# Mutating a minibinder against a Rap1a/Tai family immunity protein

The target is a Rap1a/Tai family immunity protein from Wenxinia marina.

Target sequence: MSHKLRVAVLLTALSSPTPLLATPVQEMIEPCTAAAMGNTSRPDATFCLGVIFGLMQMSDMNCYAGLTGRVPTAGTPPSNQAAAQAFVNWARANPSSWGQDYVVGMLLALSATFPCTR

Starting binder sequence: DDDDEEEEELEEEVLRLLARAIKRVVEQILRQAVEEIEEALEEAEDEDLSPAELIWRIMLIILKAVSEIMWQTYKLVRLALEALEELES

Predicted structure:
């Protein structure tokens, strides 16, 4: 692809309206794989860890209240890195779910892997 | 000389496009989040959601909106950086 064509493509991408579709699970698998391997130098891996951290905090609250979206509260809680691995494992086991909103996918993975212990 | 001025003008245009794209994406995501919160409040008024369920729903809506803003902004910044690198090569 020529230099001028590449510039034109990039400028067009920045100018284009963004569709309203949520980012799918598929797009987050590689960033979360890097996160699960402990690569903290990549912004996308750090982003994955941040979302997972927020979900684990919210899910811990739900276990206390008896609601859905569960993470264990007994004993040692999982690390953010272990939770990222749980999401990657879940996604690879559930290819039919790769089109789902990645936050929903993360919540499903954490709930299945780390259910409330109450 | 003329090439330097033309390159500087294109680089400024990339930054203007980036700012507009970020604004557009943030506005879309926040508008959708407000709509989802309004729906959750209506469900709670109709007693289809308990207070605990309402709090969970709102917190999840906000987490999703913030996460999507950050992810979409990151992708837009990457596109802009690629454009700037191509202009400088």
């Amino acid at each position: 692809m020529s230099h001028k064509l590449r510039v034109a493509v990039l400028l067009t991408a920045l100018s284009s309206p963004t569709p309203l579709l949520a980012t799918p699970v598929q797009e987050m698998i590689e960033p979360c794989t890097a996160a699960a391997m402990g690569n903290t130098s990549r912004p996308d891996a750090t982003f994955c860890l941040g979302v997972i951290f927020g979900l684990m905090q919210m899910s811990d609250m739900n276990c206390y209240a008896g609601l859905t979206g569960r993470v264990p509260t007994a004993g040692t809680p999982p690390s953010n890195q272990a939770a990222a691995q749980a999401f990657v494992n879940w996604a690879r086991a559930n290819p039919s779910s790769w089109g789902q909103d990645y936050v929903v996918g993360m919540l499903l993975a954490l709930s299945a892997t780390f259910p409330c212990t109450r | 000389d003329d090439d330097d001025e033309e390159e500087e003008e294109l680089e400024e245009e990339v930054l203007r496009l980036l700012a507009r794209a970020i604004k557009r994406v943030v506005e879309q995501i926040l508008r959708q989040a407000v709509e989802e919160i309004e729906e959750a409040l209506e469900e709670a008024e109709d007693e289809d959601l308990s207070p605990a369920e309402l709090i969970w729903r709102i917190m999840l809506i906000i987490l999703k909106a913030v996460s999507e803003i950050m992810w979409q902004t990151y992708k837009l910044v990457r596109l802009a950086l690629e454009a700037l690198e191509e202009l400088e090569s």

Every verdict on binding here is computed from a predicted structure, so neither structures nor outcomes are measurements.

## A52→G/Y74→E

A52→G/Y74→E is expected to be a weaker binder than the starting design, our incumbent (the best design so far). Binder A52 rests against target L67, and the ring of binder Y74 lies on target P43 and D44. Glycine and glutamate keep only glancing contacts with L67 and P43, respectively. Losing the ring while bringing a negative charge toward D44 is a plausible cost, though the two mutations are not tested separately.

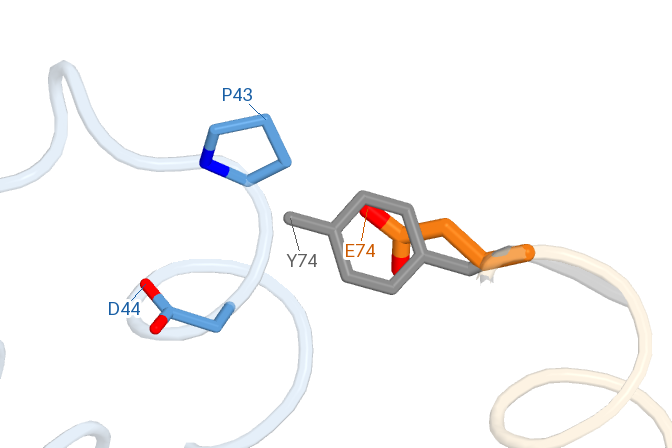
Y74→E beside target P43 and D44, with the old side chain in gray, the new one in orange and target residues in blue. These views use one predicted model apiece and draw its polar contacts as dashes; the text counts only contacts that most of the models share.

## M70→F/Y74→K

M70→F/Y74→K also gives a weaker predicted binder. Phenylalanine at binder position 70 meets target F47, as methionine does, but K74 finds no lasting partner. Both charges have now replaced Y74 in losing mutants, which suggests that the missing ring matters more than the sign of the charge.

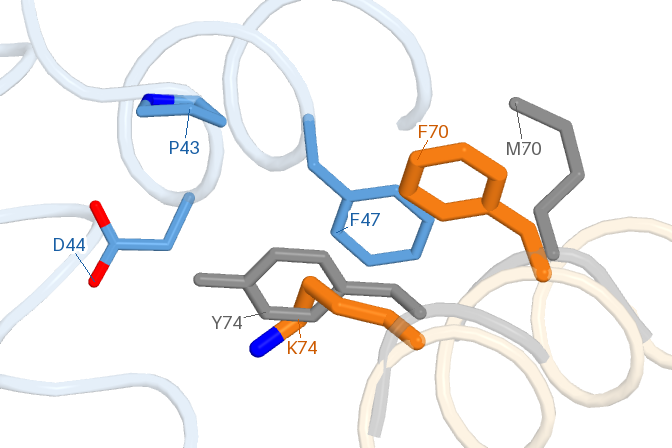
Y74→K and M70→F with target P43, D44 and F47.

## E68→K/M70→I

With E68→K/M70→I, expected binding is about the same, and the incumbent stays. Binder E68 hydrogen-bonds to target T23, including its backbone, whereas lysine simply leans against it. Binder I70 keeps the contact with target F47. Elsewhere, binder S67 gains contacts with target F47 and Y102, which may offset the lost bonds.

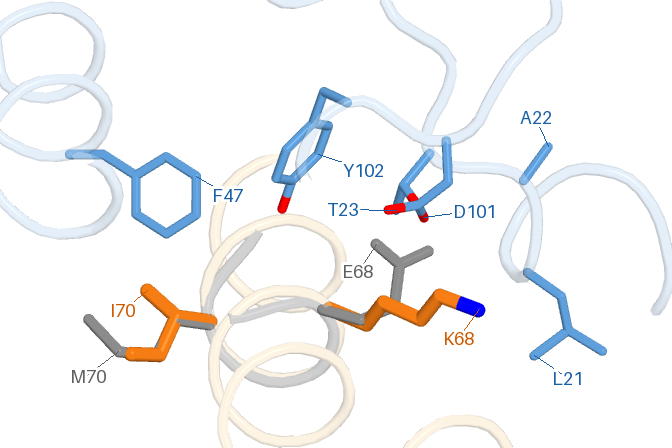
E68→K and M70→I with target T23, F47, D101 and Y102.

## Q32→E/L60→E/K64→F/L76→Y

Q32→E/L60→E/K64→F/L76→Y is expected to be a much weaker binder. The mutant cannot be placed reliably on the target, so only the old contacts offer clues. Binder Q32 and L76 hardly reach the target, but L60 sits against target M58 and L107, and K64 forms a salt bridge with target D101. Putting a charge in L60's hydrophobic setting is a likely culprit, because charged groups pay heavily for giving up water.

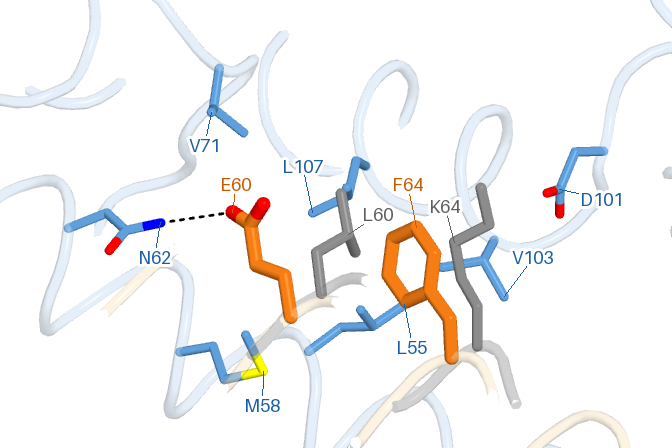
L60→E and K64→F with target M58, D101, V103 and L107.

## V25→L/E53→R

V25→L/E53→R leaves predicted binding essentially unchanged. Leucine at binder position 25 takes over valine's contact with target T18, and arginine at 53 only grazes target L67, as glutamate does. Even a charge reversal can apparently pass unnoticed at the interface's edge. Neither mutation is kept.

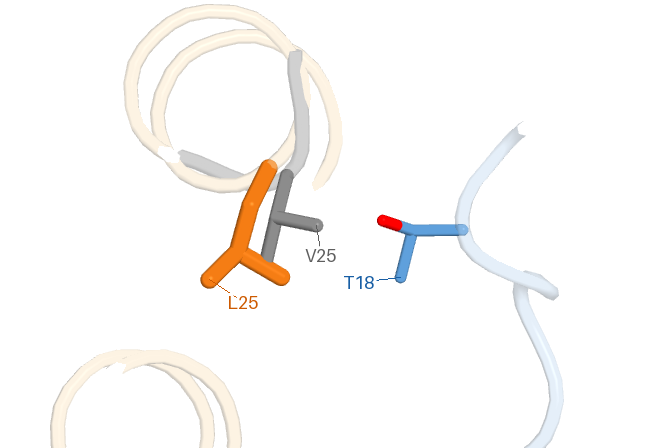
V25→L next to target T18.

## W56→Y/Y74→E/L79→I/A83→K

A far weaker binder is expected from W56→Y/Y74→E/L79→I/A83→K, and no dependable bound arrangement emerges. In the incumbent, W56 covers target M58, N62 and L107, while L79 and A83 meet target L14 and L10, respectively. A long, charged lysine may fit poorly in alanine's place, and the Y74 ring is gone again. With several patches disturbed together, no single mutation can be blamed.

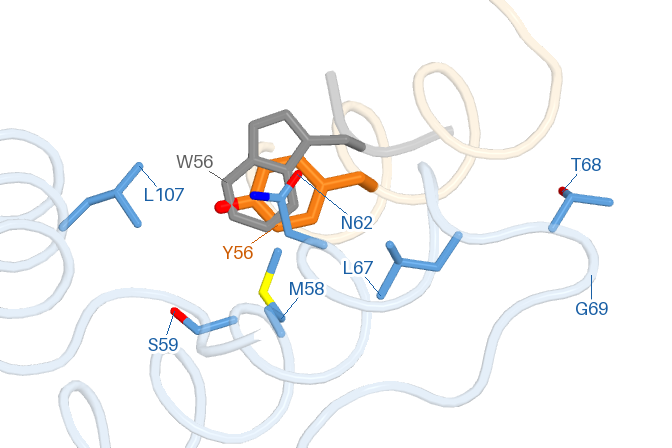
W56→Y among target M58, N62, L67 and L107.

## L17→Q/S67→I/E82→D/E86→D

L17→Q/S67→I/E82→D/E86→D is predicted to bind much more weakly. Aspartate keeps glutamate's charge but is one carbon shorter. Binder D82 now scarcely reaches target L10, and D86 retains the salt bridge to target R6 while losing the hydrogen bonds to target H3.

There are gains too: binder Q17 adds a hydrogen bond to target S15, and I67 nestles among target F47, V51, Y102 and V103. Added contacts do not guarantee improvement, however. The shorter acids, or a polar Q17 against target L11 and L14, may outweigh them.

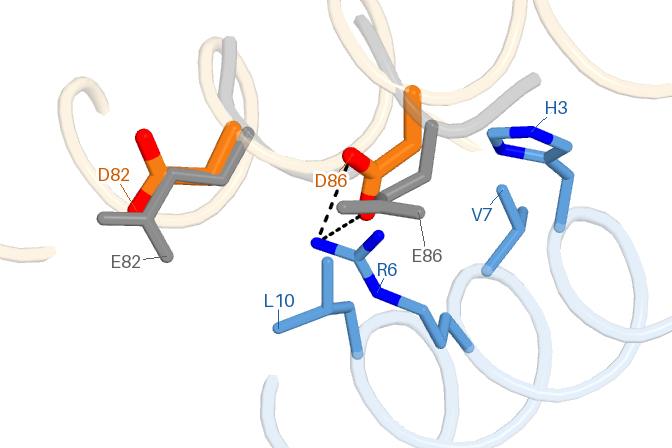
E86→D and E82→D with target H3, R6, V7 and L10.

## A52→E/E53→M/E82→S/A83→S

A52→E/E53→M/E82→S/A83→S is expected to bind about as well as the incumbent and is not adopted. Binder position 52 lets go of target L67, but the neighbouring M53 picks it up, perhaps in compensation. Binder S83 still fits against target L10, while S82 largely loses it. The packing of binder E82 therefore looks dispensable.

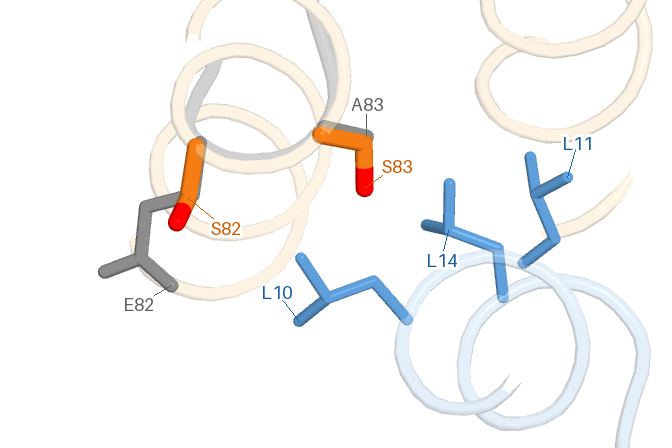
A83→S and E82→S with target L10, L11 and L14.

## A80→E/E86→F

Predicted binding weakens with A80→E/E86→F. Binder A80 normally tucks against target L14, and E86 holds target H3 and R6 through hydrogen bonds and a salt bridge. Neither replacement keeps a stable contact, and binder L79 also slips off L14. Both mutations look chemically mismatched: one offers a charge to a leucine, and the other offers a nonpolar ring to polar partners.

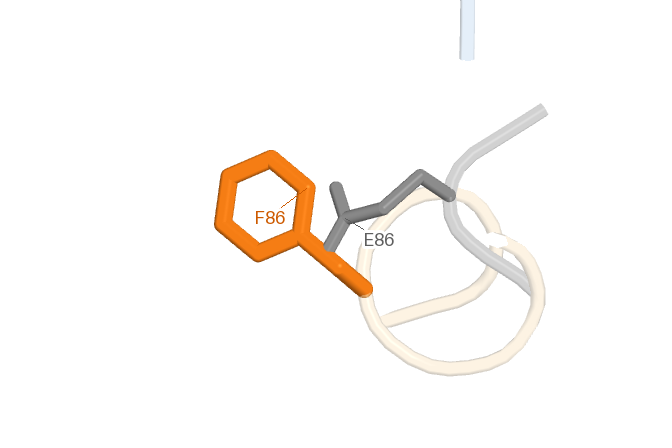
E86→F, with the old binder overlaid on the new pose and no target residue near enough to draw.

## E68→Q/E86→N

E68→Q/E86→N is expected to make a much weaker binder. Both acids become neutral amides. Binder Q68 leaves target T23 to bond with the backbone of target L21, while N86 keeps a hydrogen bond to target H3 but cannot form the salt bridge with target R6. Since the earlier E68→K mutant loses its T23 bonds without evident harm, suspicion leans toward position 86, although this pair cannot settle it.

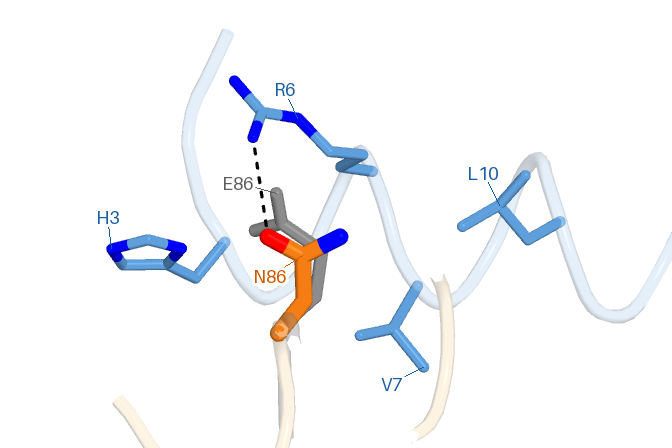
E86→N with target H3, R6, V7 and L10.

## W56→M/S67→V

For W56→M/S67→V, the prediction is little change in binding, so the incumbent remains. Binder M56 touches target M61 and N62, giving up tryptophan's contacts with M58 and L107. Binder V67 settles against target F47 and V51, and E53 gains a salt bridge to target R70, while binder A52 and M59 lose their packing. These gains and losses seem to balance.

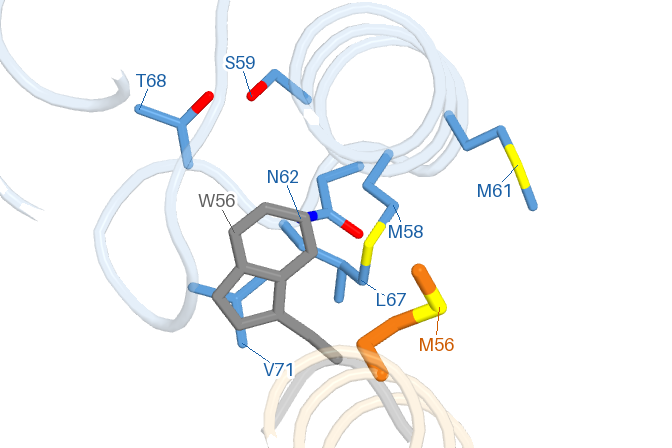
W56→M with target M58, M61, N62 and L67.

## R24→Y/K75→R

R24→Y/K75→R is expected to be a weaker binder. Binder R24 hydrogen-bonds to the backbone of target L14 and S16, a job suited to arginine's several donor groups. Tyrosine instead rests on target P17. At binder position 75, arginine preserves lysine's charge but loses the salt bridge to target E27. Either loss could contribute, and even a conservative swap can evidently upset a polar contact.

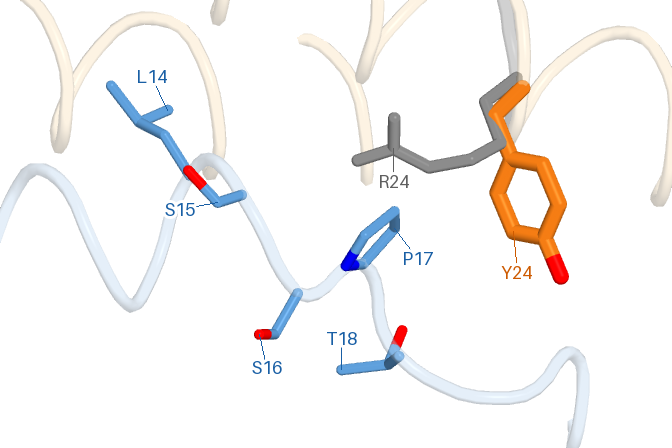
R24→Y along target L14, S15, S16, P17 and T18.

## E68→I/W71→V/L76→W/A80→W

Expected binding falls sharply with E68→I/W71→V/L76→W/A80→W, and the mutant has no trustworthy placement on the target. In the incumbent, W71 spreads across target T23, E27, M28, D44 and F47, and hydrogen-bonds to E27. Valine's side chain can supply neither that surface nor that bond. This is a tempting explanation, but the mutant also removes binder E68 and adds bulky tryptophans near target L14.

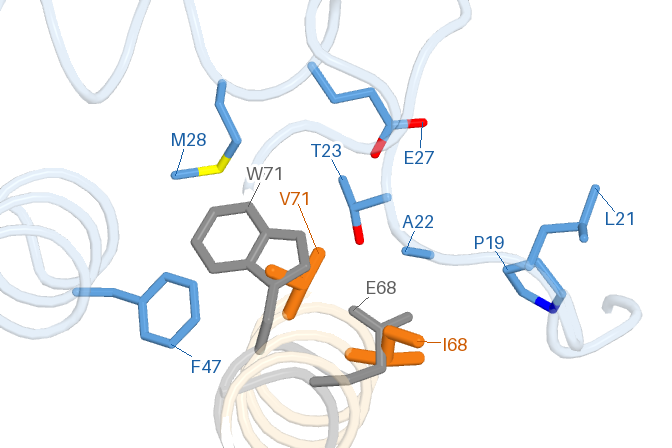
W71→V and E68→I with target T23, E27, M28 and F47.

## K64→F/L79→I

K64→F/L79→I yields a weaker predicted binder. Phenylalanine at binder position 64 touches target V103 and V104 but gives up the salt bridge to D101. Binder I79 keeps target L14 and adds L10 and A13. The missing positive charge may matter, yet the same bridge vanishes harmlessly in E68→K/M70→I, so the contacts do not fully explain this result.

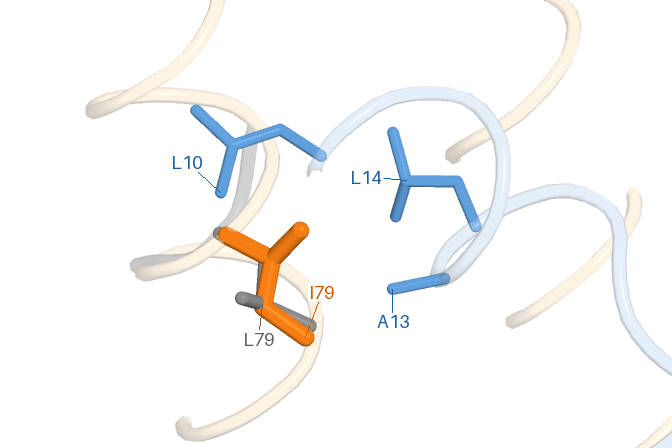
L79→I with target L10, A13 and L14.

## D1→H/L63→F

D1→H/L63→F is expected to be a stronger binder, and it becomes the incumbent with both mutations carried forward. Binder F63 keeps leucine's contacts with target G54, L55, M58 and V103 and extends to V51. Binder W56 also gains target S59.

Glycine has no side chain, so target G54 plausibly leaves a hollow that a flat ring fills better than leucine does. Binder position 1 makes no lasting contact before or after. That makes F63 the likelier source of the gain, though it is never tested alone.

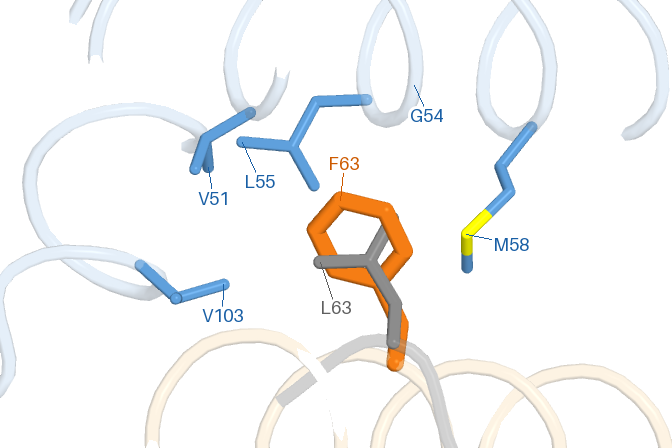
L63→F with target V51, G54, L55, M58 and V103.

## D2→F/A52→L/W56→M/K64→R

From this incumbent, D2→F/A52→L/W56→M/K64→R gives a stronger predicted binder, and all four mutations are kept. Binder F2 brings a previously idle position onto target H3, K4 and V7. Binder L52 leans on target L67, which alanine only brushes in the preceding design. Binder R64 keeps target V103 and restores the D101 salt bridge, which K64 lacks there.

Binder M56 again shifts to target M61 and N62, and again a salt bridge appears between binder E53 and target R70. Some packing by binder M59 and F63 is lost. Because W56→M also occurs in a neutral mutant, and none of the four is isolated, the credit belongs to the set.

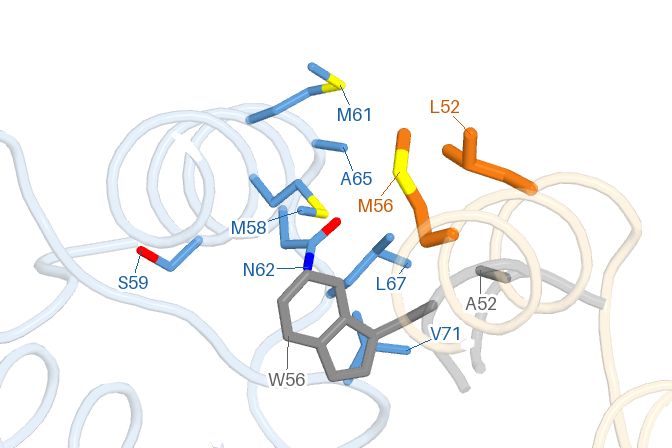
W56→M and A52→L with target M58, M61, N62 and L67.

## V14→T/L87→I

V14→T/L87→I is expected to roughly match the new incumbent and is not retained. Binder T14 still meets target L11, and I87 still meets target V7, although binder F2 loses touch with target H3. Both replacements resemble the originals in size, which probably explains the tolerance.

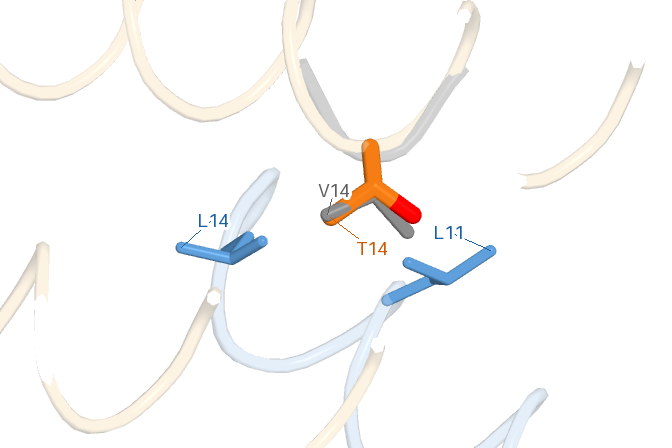
V14→T with target L11 and L14.

## F63→Y/E68→V

With F63→Y/E68→V, a much weaker binder is expected, and the incumbent stands. Binder Y63 keeps the ring's packing and adds hydrogen bonds to the backbone of target G50 and V51. Binder V68 loses the bonds to target T23, and the bridge from binder E53 to target R70 disappears. Burying a hydroxyl may cost more than its new bonds repay, or the short, nonpolar valine may suit position 68 poorly. The pair leaves both readings open.

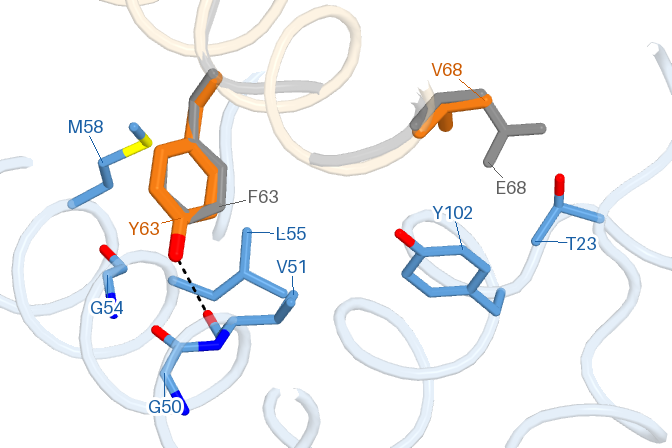
F63→Y and E68→V with target T23, G50, V51, G54 and Y102.

## The resulting design and what the target wants

The best design is the start plus D1→H/D2→F/A52→L/W56→M/L63→F/K64→R. It is expected to be a much stronger binder than the starting design, and its interface is predicted with confidence.

Final binder sequence: HFDDEEEEELEEEVLRLLARAIKRVVEQILRQAVEEIEEALEEAEDEDLSPLELIMRIMLIIFRAVSEIMWQTYKLVRLALEALEELES

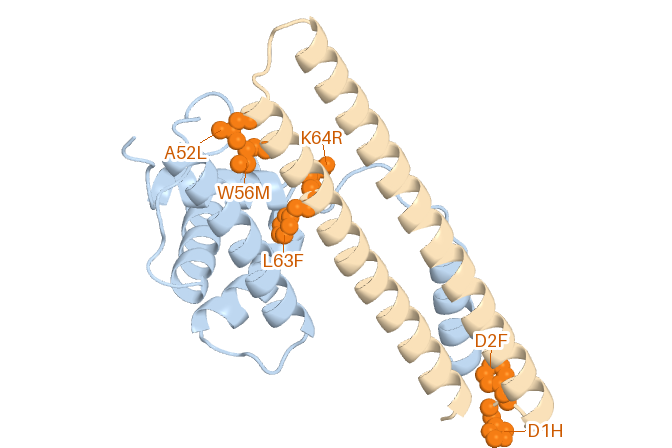
The whole final complex, with the target in pale blue, the binder in pale orange and side chains that differ from the start as orange spheres.

The predictions favor a binder whose second helix presents a hydrophobic and aromatic face. Its main features are F63 over target V51, G54, L55 and M58, L60 against target L107, W71 between target T23 and F47, and Y74 on target P43 and D44. Nonpolar side chains at binder positions 2 and 52 appear to extend this coverage to target V7 and L67. Every mutant combines mutations, so these individual preferences remain inferences.

Around that face, the predictions favor polar side chains with suitable charge and reach: binder E86 for target H3 and R6, R24 for the backbone of target L14 and S16, K75 for target E27, and a positive residue at 64 near target D101. Binder position 68 does well with glutamate at target T23, and lysine is tolerated in one combination. Similar-sized swaps at binder positions 14, 25 and 87 make little predicted difference.

The changes to avoid are those seen in weaker predicted binders: charges at binder positions 60, 74 or 80, a small residue in place of W71, a shortened or neutralized E86, aromatic rings in place of the basic residues at 24 and 64, and tyrosine at 63 paired with valine at 68.